# Fitting a minibinder to a YokE-like PH domain

The surface to be covered is a run of β-strands flanked by helices, where exposed aromatic and aliphatic side chains lie among polar ones. It belongs to a YokE-like PH domain-containing protein from an Acidobacteriota bacterium. The binder, 78 residues long, meets it with a loop, a strand and two helices.

Target sequence: MKAKALLGEFREAEFIGQVAGLRSTYYILRTDKHFILITQSGPLAGNFNLVTRRAVESVQRRFGGKKGLTSAEILKRSSAVKERFDVLRILYVLEAMKQATKRIAKPPARGFVFDLKKRR

Starting binder: EPGLELNASVVRVSVNDDDDDDEEVELLRTLFREVFAELQQYSRELRRSSGDRKRVARRLQLRLRRVFRRIERRLERA

Folding the sequences together gives this model.
């Protein structure tokens, strides 16, 4: 991605919160068309990841009100998203917006389980 | 459930120490460094500040806006 395009996404970015991943903290900004998830893996290392607001709304609409969801289950039911981590990022955005809660999965399962609130 | 469509547009920007031949990469590296400095300050203020989460978050928002404007101006000059 070119720096100019990325900086355009930050122009009116609003910080909406942070969520804890399994190994890192995600800081979440909202823009006109995207959410930006910012992670740090070292002093000078990390990532900016964008997901569309439309994708977040689609997950909310399709899975809102459901409990015990995993990113793998949502990925399985989606034709448009190719990576489980993109679904997981959407779920973190929903958590930052107070539209989802998460808990550690009961063994033998691993990772997070999400309960989604119904929202418009 | 067939027919569920997630219209995710994912753009990843990674910053590391070894890619610095490009002005755009250096600018992104600078952006990342400054943003993370502000996020670390935010985290420290949250730990120290009981009950003032909104004020600390508002302060972070203002600092981030300043960072973004500064970097954007540098990009437009380049």
């Amino acid at each position: 991605m070119k720096a100019k395009a990325l900086l355009g996404e930050f122009r009116e970015a609003e910080f909406i919160g942070q969520v804890a991943g399994l190994r890192s903290t995600y800081y979440i900004l909202r823009t006109d068309k995207h959410f930006i998830l910012i992670t740090q893996s070292g002093p000078l290392a990390g990532n900016f990841n964008l997901v569309t607001r439309r994708a977040v709304e689609s997950v909310q609409r399709r899975f809102g009100g459901k409990k015990g969801l995993t990113s793998a289950e949502i990925l399985k039911r989606s034709s448009a998203v190719k990576e489980r981590f993109d679904v997981l990022r959407i779920l973190y955005v929903l958590e930052a917006m107070k539209q989802a809660t998460k808990r550690i999965a009961k063994p033998p399962a691993r990772g997070f389980v999400f309960d989604l609130k119904k929202r418009r | 459930e067939p027919g569920l469509e997630l219209n995710a547009s994912v753009v990843r920007v990674s910053v590391n120490d070894d890619d610095d031949d490009d002005e755009e990469v250096e600018l992104l590296r600078t952006l990342f460094r400054e943003v993370f400095a502000e996020l670390q300050q935010y985290s420290r203020e949250l730990r120290r500040s009981s009950g003032d989460r909104k004020r600390v978050a508002r302060r972070l928002q203002l600092r981030l806006r300043r960072v973004f404007r500064r970097i954007e101006r540098r990009l437009e000059r380049a």

Structures and effects alike are computed, not measured, with each effect drawn from a comparison of predicted interfaces. Every trial alters the baseline, the best design so far, and the changes are always in the binder.

## Trial 1

Q: What does Arg12Gln/Leu64Asn do to complex formation?

A: Complex formation is predicted to be strongly disfavoured. In the baseline, strand residue Arg12 forms a salt bridge with target Glu83, though it also lies near the like-charged Arg89. Leu64, in helix 2, grazes target Phe15 and Leu29. The variant has no reliable placement on the target. Losing a charge pair or putting an amide beside hydrophobic residues could each be responsible.

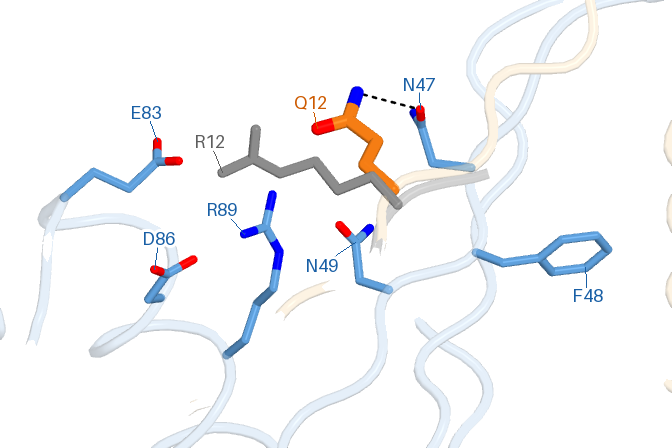
Arg12Gln with target Glu83, Asp86 and Arg89, showing the old side chain in gray, the new one in orange and target residues in blue. The close-ups each come from a single predicted structure, whose polar contacts are dashed; only those that persist from model to model count as bonds in the text.

## Trial 2

Q: Is Leu6Val/Leu31Asn likely to strengthen binding?

A: No, it is predicted to weaken it greatly. Loop residue Leu6 rests on target Val59, Ser78 and Val81, while Leu31, in helix 1, sits against target Leu7, Phe10 and Phe48. Again the variant finds no dependable binding position. Asparagine is a plausible culprit, since that hydrophobic patch offers its amide little, but the shorter valine may contribute.

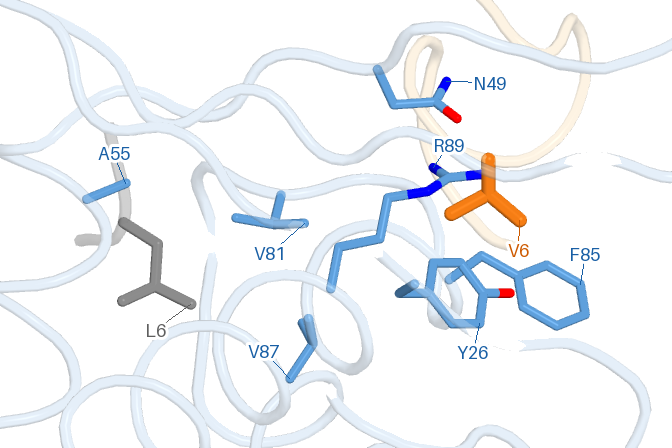
Leu6Val, with the variant laid onto the earlier pose, near target Ala55, Val81 and Val87.

## Trial 3

Q: Does Ser9Lys/Leu31Phe improve complementarity at the interface?

A: No, predicted binding is about unchanged, and the baseline stays. Phe31 covers the same target Leu7, Phe10 and Phe48 as leucine, suggesting that the patch accepts either large hydrophobic side chain. Strand position 9 makes only glancing contact as serine or lysine.

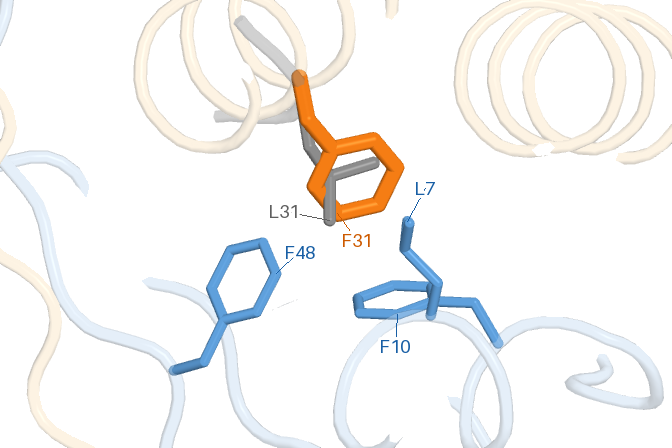
Leu31Phe with target Leu7, Phe10 and Phe48.

## Trial 4

Q: Should Leu4Ser/Tyr42Trp be considered a gain-of-binding variant?

A: No, it is predicted to lose binding. Loop residue Leu4 lies against target Arg62, Phe63 and Arg77, whereas serine only brushes Ser79 and Ala80. In helix 1, Trp42 keeps target Phe15 but trades Tyr27 for Gln18. The binder's Gln40 and Ser43 also lose their hydrogen bonds to target Gln40 and Tyr27, so the larger ring may unsettle its neighbours.

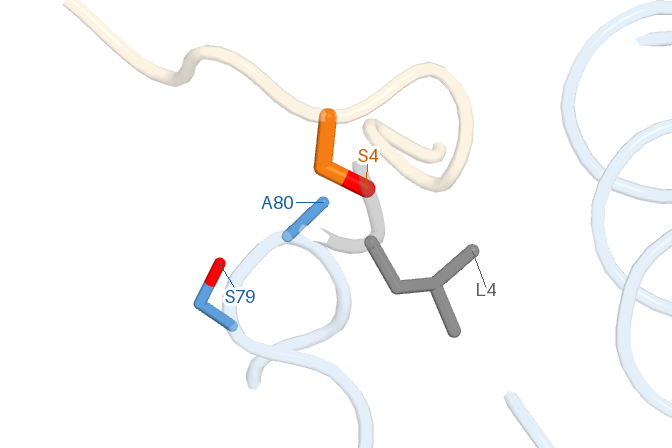
Leu4Ser, with the old binder laid onto the new pose, near target Ser79 and Ala80.

## Trial 5

Q: How does Ser43Arg/Phe68Ala affect complex formation?

A: Complex formation is predicted to be favoured, and this variant becomes the baseline. Arg43, in helix 1, hydrogen-bonds to target Tyr27 as serine did. In helix 2, Phe68 contacts target Phe10 and Leu29, while alanine contacts Phe10 and Arg11. Elsewhere, binder Leu4 gains target Ser58 and Val59, and binder Arg12 no longer sits near Arg89, although the hydrogen bond between the two Gln40 residues goes. Removing a bulky ring may let the binder settle differently, but neither change is tested alone.

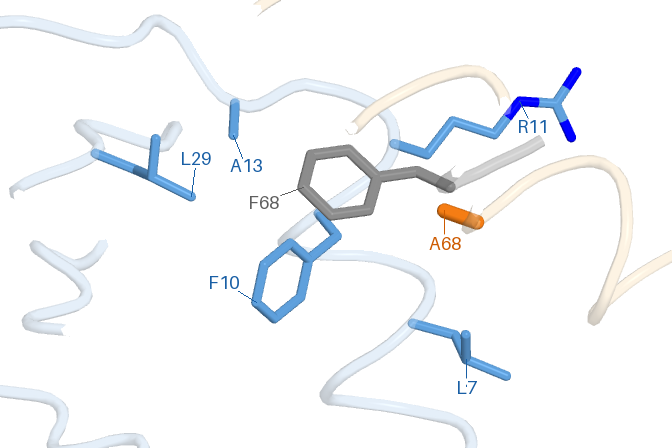
Phe68Ala with target Phe10, Arg11 and Leu29.

## Trial 6

Q: Is Leu4Ser/Asn7Asp likely to strengthen binding?

A: No, it is probably neutral, and it is not kept. Serine gives up Leu4's contacts with target Ser58, Val59, Ser78 and Val81. Asp7, in the strand, loses asparagine's light touch around target Leu50 and Thr52. These contacts seem dispensable, which casts suspicion on Trp42 in trial 4, although that baseline differed.

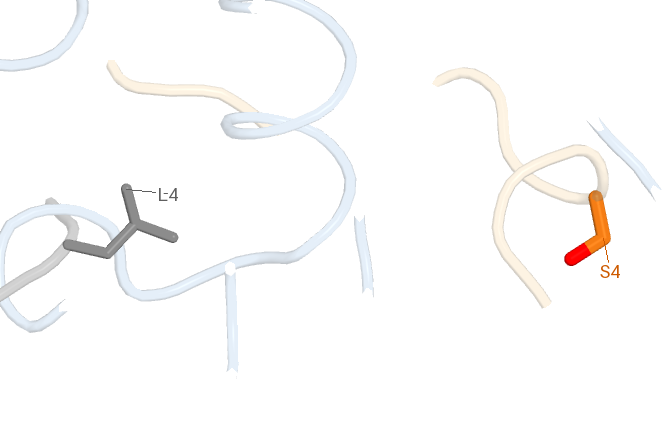
Leu4Ser, with the old binder laid onto the new pose and no target residue close enough to draw.

## Trial 7

Q: Does Arg12Asn/Arg65Met make a better fit to the target?

A: No, predicted binding worsens. Position 12 now only skims target Gly46 and Asn47, with either side chain. Arg65, in helix 2, leans on target Arg11 and hydrogen-bonds to the backbone of Ala13. Methionine cannot donate that bond and merely grazes Phe10 and Arg11, making it the likelier cause. Binder Leu4 also loses some packing.

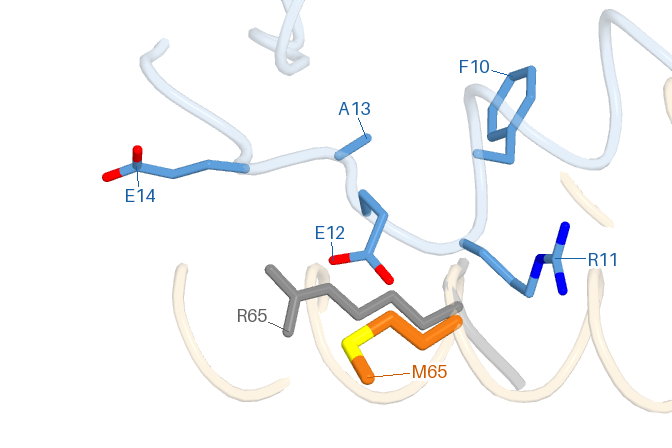
Arg65Met with target Phe10, Arg11, Glu12 and Ala13.

## Trial 8

Q: Does Leu6His/Asn7Met count as a gain-of-binding variant?

A: No, the prediction is neutral, so the baseline holds. Leu6 nestles against target Ala55, Val81, Asp86 and Ile90, but neither His6 nor Met7 keeps a steady contact. This again suggests that the N-terminal segment contributes little, and makes Asn31 the stronger suspect in trial 2.

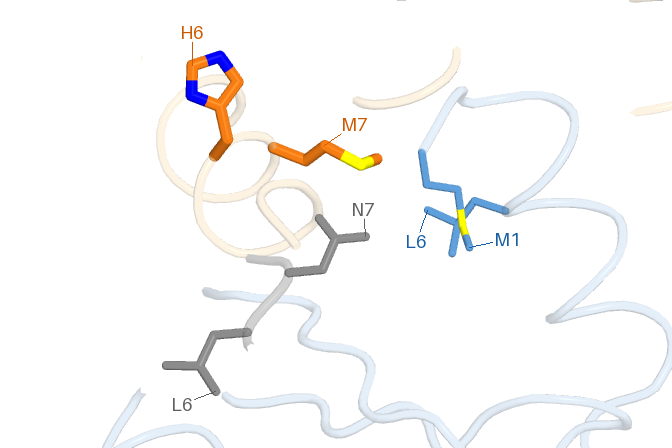
Leu6His/Asn7Met, with the old binder laid onto the new pose, near target Met1 and Leu6.

## Trial 9

Q: What does Leu6Ile/Glu24Arg do to complex formation?

A: Complex formation is predicted to be disfavoured. Glu24, in helix 1, sits against target Lys2 and Ala3 and hydrogen-bonds to the Ala3 backbone. Neither Arg24 nor Ile6 holds a lasting contact, and the binder shifts on the target. Since losing Leu6's contacts was tolerated in trial 8, the charge reversal beside the target's lysine-bearing N-terminus is the more plausible explanation.

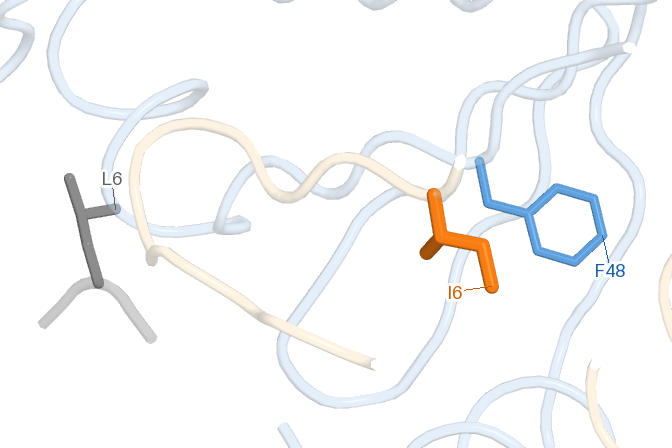
Leu6Ile, with the old binder laid onto the new pose, near target Phe48.

## Trial 10

Q: Is Phe32Leu/Leu60Glu likely to strengthen binding?

A: No, it probably weakens it. Phe32, in helix 1, lies across target Gly46, Asn47 and Phe48, and leucine covers a similar stretch, exchanging Asn47 for Ala45. In helix 2, Glu60 abandons Leu60's contact with target Phe15, and binder Tyr42 loses a hydrogen bond to target Gln18. A carboxylate is a poor partner for a phenyl ring, though the lost aromatic at position 32 may matter too.

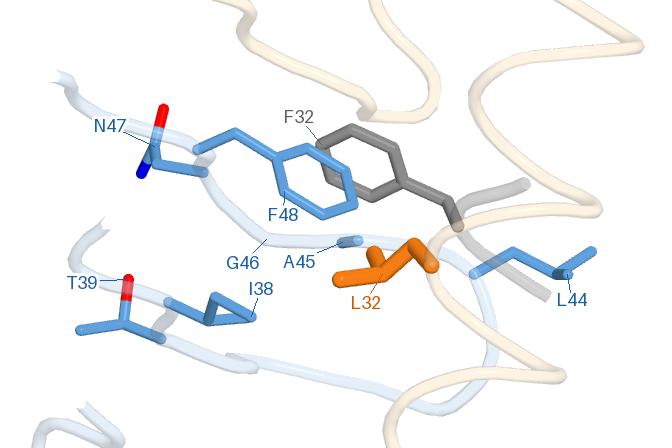
Phe32Leu with target Ala45, Gly46, Asn47 and Phe48.

## Trial 11

Q: Does Glu1Lys/Arg12Lys improve complementarity at the interface?

A: No, predicted binding stays about level, as does the choice of baseline. Loop position 1 has no stable target contact with either charge. Lys12 keeps arginine's positive charge and its faint contact with target Gly46 and Asn47, also brushing Phe48.

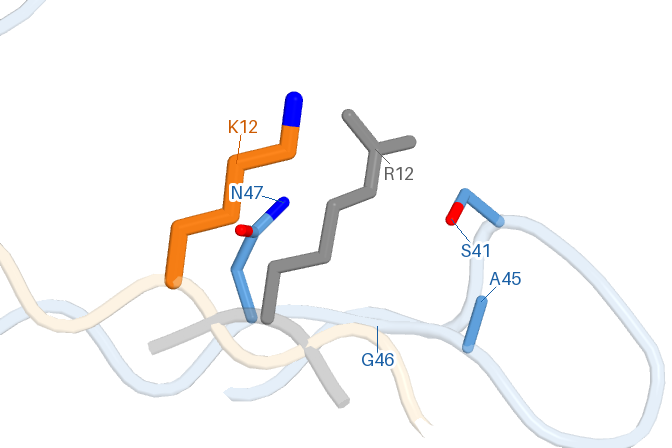
Arg12Lys with target Ala45, Gly46 and Asn47.

## Trial 12

Q: Should Pro2Glu/Val11Phe be considered a gain-of-binding variant?

A: No, binding is expected to be about the same, and the variant is set aside. Loop position 2 stays clear of the target. In the strand, Val11 lightly touches target Gly46, Asn47 and Phe48, while phenylalanine reaches Met1 and Leu6. Binder Glu72 meanwhile loses target Leu7, and the added hydrophobic contact brings no evident net benefit.

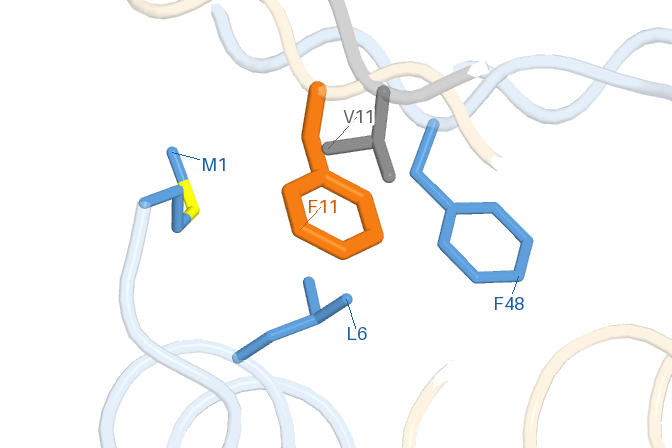
Val11Phe with target Met1, Leu6 and Phe48.

## Trial 13

Q: How does Glu1Asp/Arg43Lys affect complex formation?

A: It is predicted to leave complex formation essentially unaffected, so the baseline remains. Asp1 just reaches target Arg62, where glutamate had no steady partner. Lys43 loses arginine's hydrogen bond to target Tyr27 and only grazes it, suggesting that this bond is not essential.

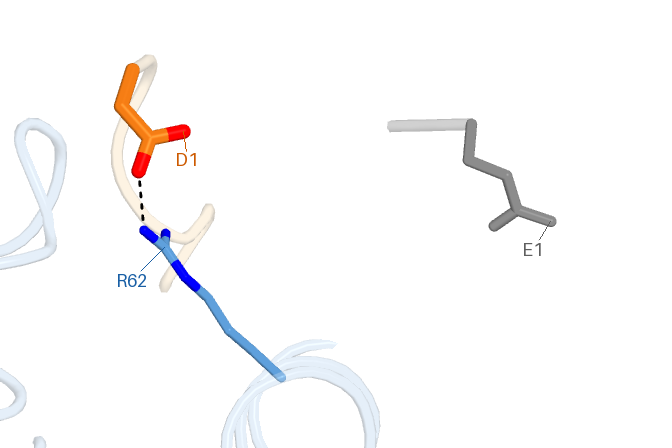
Glu1Asp, with the old binder laid onto the new pose, near target Arg62.

## Trial 14

Q: Is Leu4Ala/Arg65Met likely to strengthen binding?

A: No, it probably weakens it. Of Leu4's contacts, alanine retains only a light touch on target Ser58. Met65 again forfeits the hydrogen bond to the target's Ala13 backbone. Shortening Leu4 was tolerated in trial 6 and both Met65 variants fare worse, which points to Arg65 as the important residue.

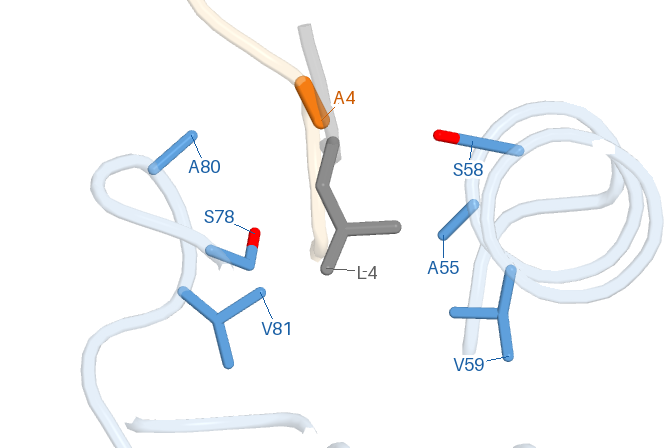
Leu4Ala with target Ser58, Val59, Ser78 and Val81.

## Trial 15

Q: Does Ser14Pro/Phe36Met make a better fit to the target?

A: Yes, predicted binding improves, and this variant becomes the baseline. Loop position 14 grazes target Leu44 before and after. In helix 1, Phe36 contacts target Ile38, Gln40 and Gly46, whereas methionine keeps only Gln40. Target Leu44 now meets binder Phe32 instead of Val15. The contacts do not clearly explain the gain: proline may stiffen the loop, or flexible methionine may ease the packing.

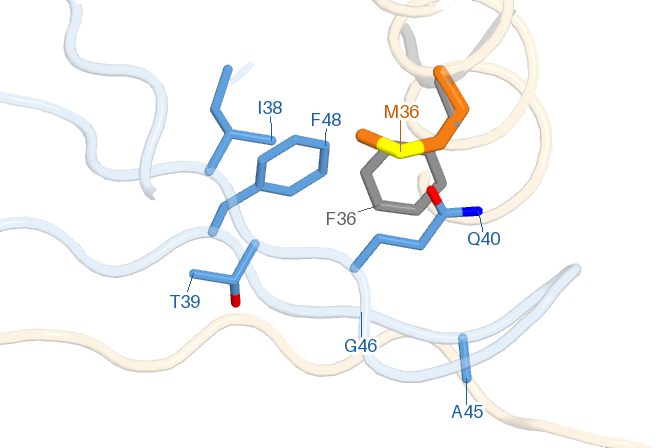
Phe36Met with target Ile38, Gln40 and Gly46.

## Trial 16

Q: Does Ala57Arg/Leu75Asn count as a gain-of-binding variant?

A: No, it is predicted to lose binding. In helix 2, Arg57 keeps alanine's contact with target Phe15 and adds hydrogen bonds to the backbone of Phe15 and Ile16. Position 75 exchanges a faint contact with target Leu7 for one with Lys4. However, binder Tyr42 loses target Gln18 and Tyr27, and binder Val35 loses Ile38. Those losses may outweigh the new bonds, though either change could cause them.

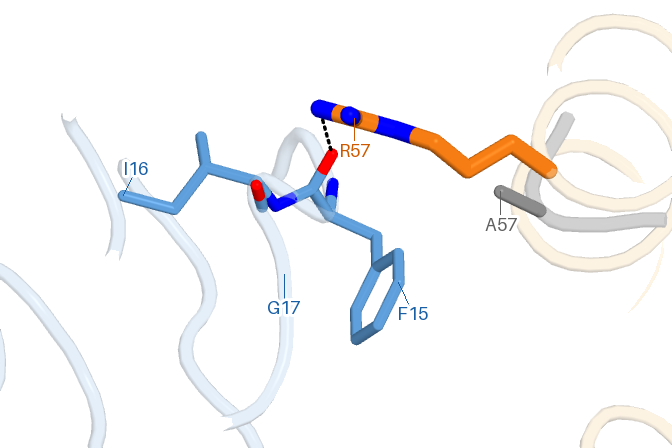
Ala57Arg with target Phe15, Ile16 and Gly17.

## What the target wants

The best design comes from trial 15 and carries Ser14Pro/Phe36Met/Ser43Arg/Phe68Ala. Its predicted interface is confident and far better than the starting one.

Final binder: EPGLELNASVVRVPVNDDDDDDEEVELLRTLFREVMAELQQYRRELRRSSGDRKRVARRLQLRLRRVARRIERRLERA

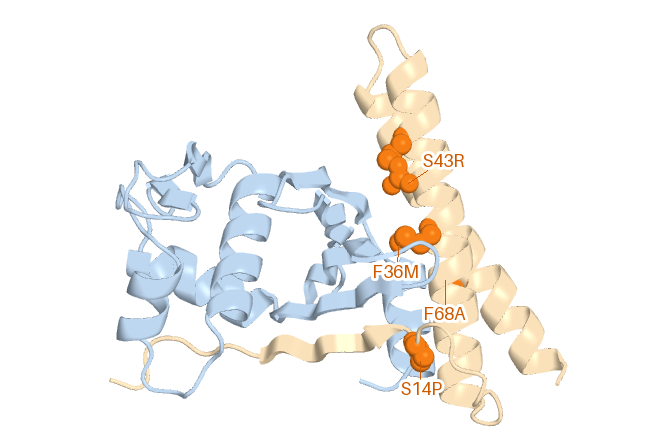
The final complex, with the target in pale blue, the binder in pale orange and side chains that differ from the start as orange spheres.

Because changes come in pairs, the role of each position is an inference. The predictions favour a large hydrophobic residue, leucine or phenylalanine, at binder position 31 against target Leu7, Phe10 and Phe48, with Phe32 alongside. They favour Tyr42 and Leu60 around target Phe15, and Leu64 against Leu29. Glu24 and Arg65 supply hydrogen bonds to the target backbone, while binder strand residues 9, 11 and 13 pair with target Leu50, Phe48 and Gly46 through their own backbone.

More bulk is not always preferred: Ala68 with Arg43, and Met36 with Pro14, do better than the phenylalanine-bearing designs they replace. The N-terminal loop tolerates several substitutions. The predictions argue against polar or charged residues at 31, 60 and 64, a positive charge at 24 and methionine at 65, and against changes that pull Tyr42's position away from target Tyr27, even when they add bonds elsewhere.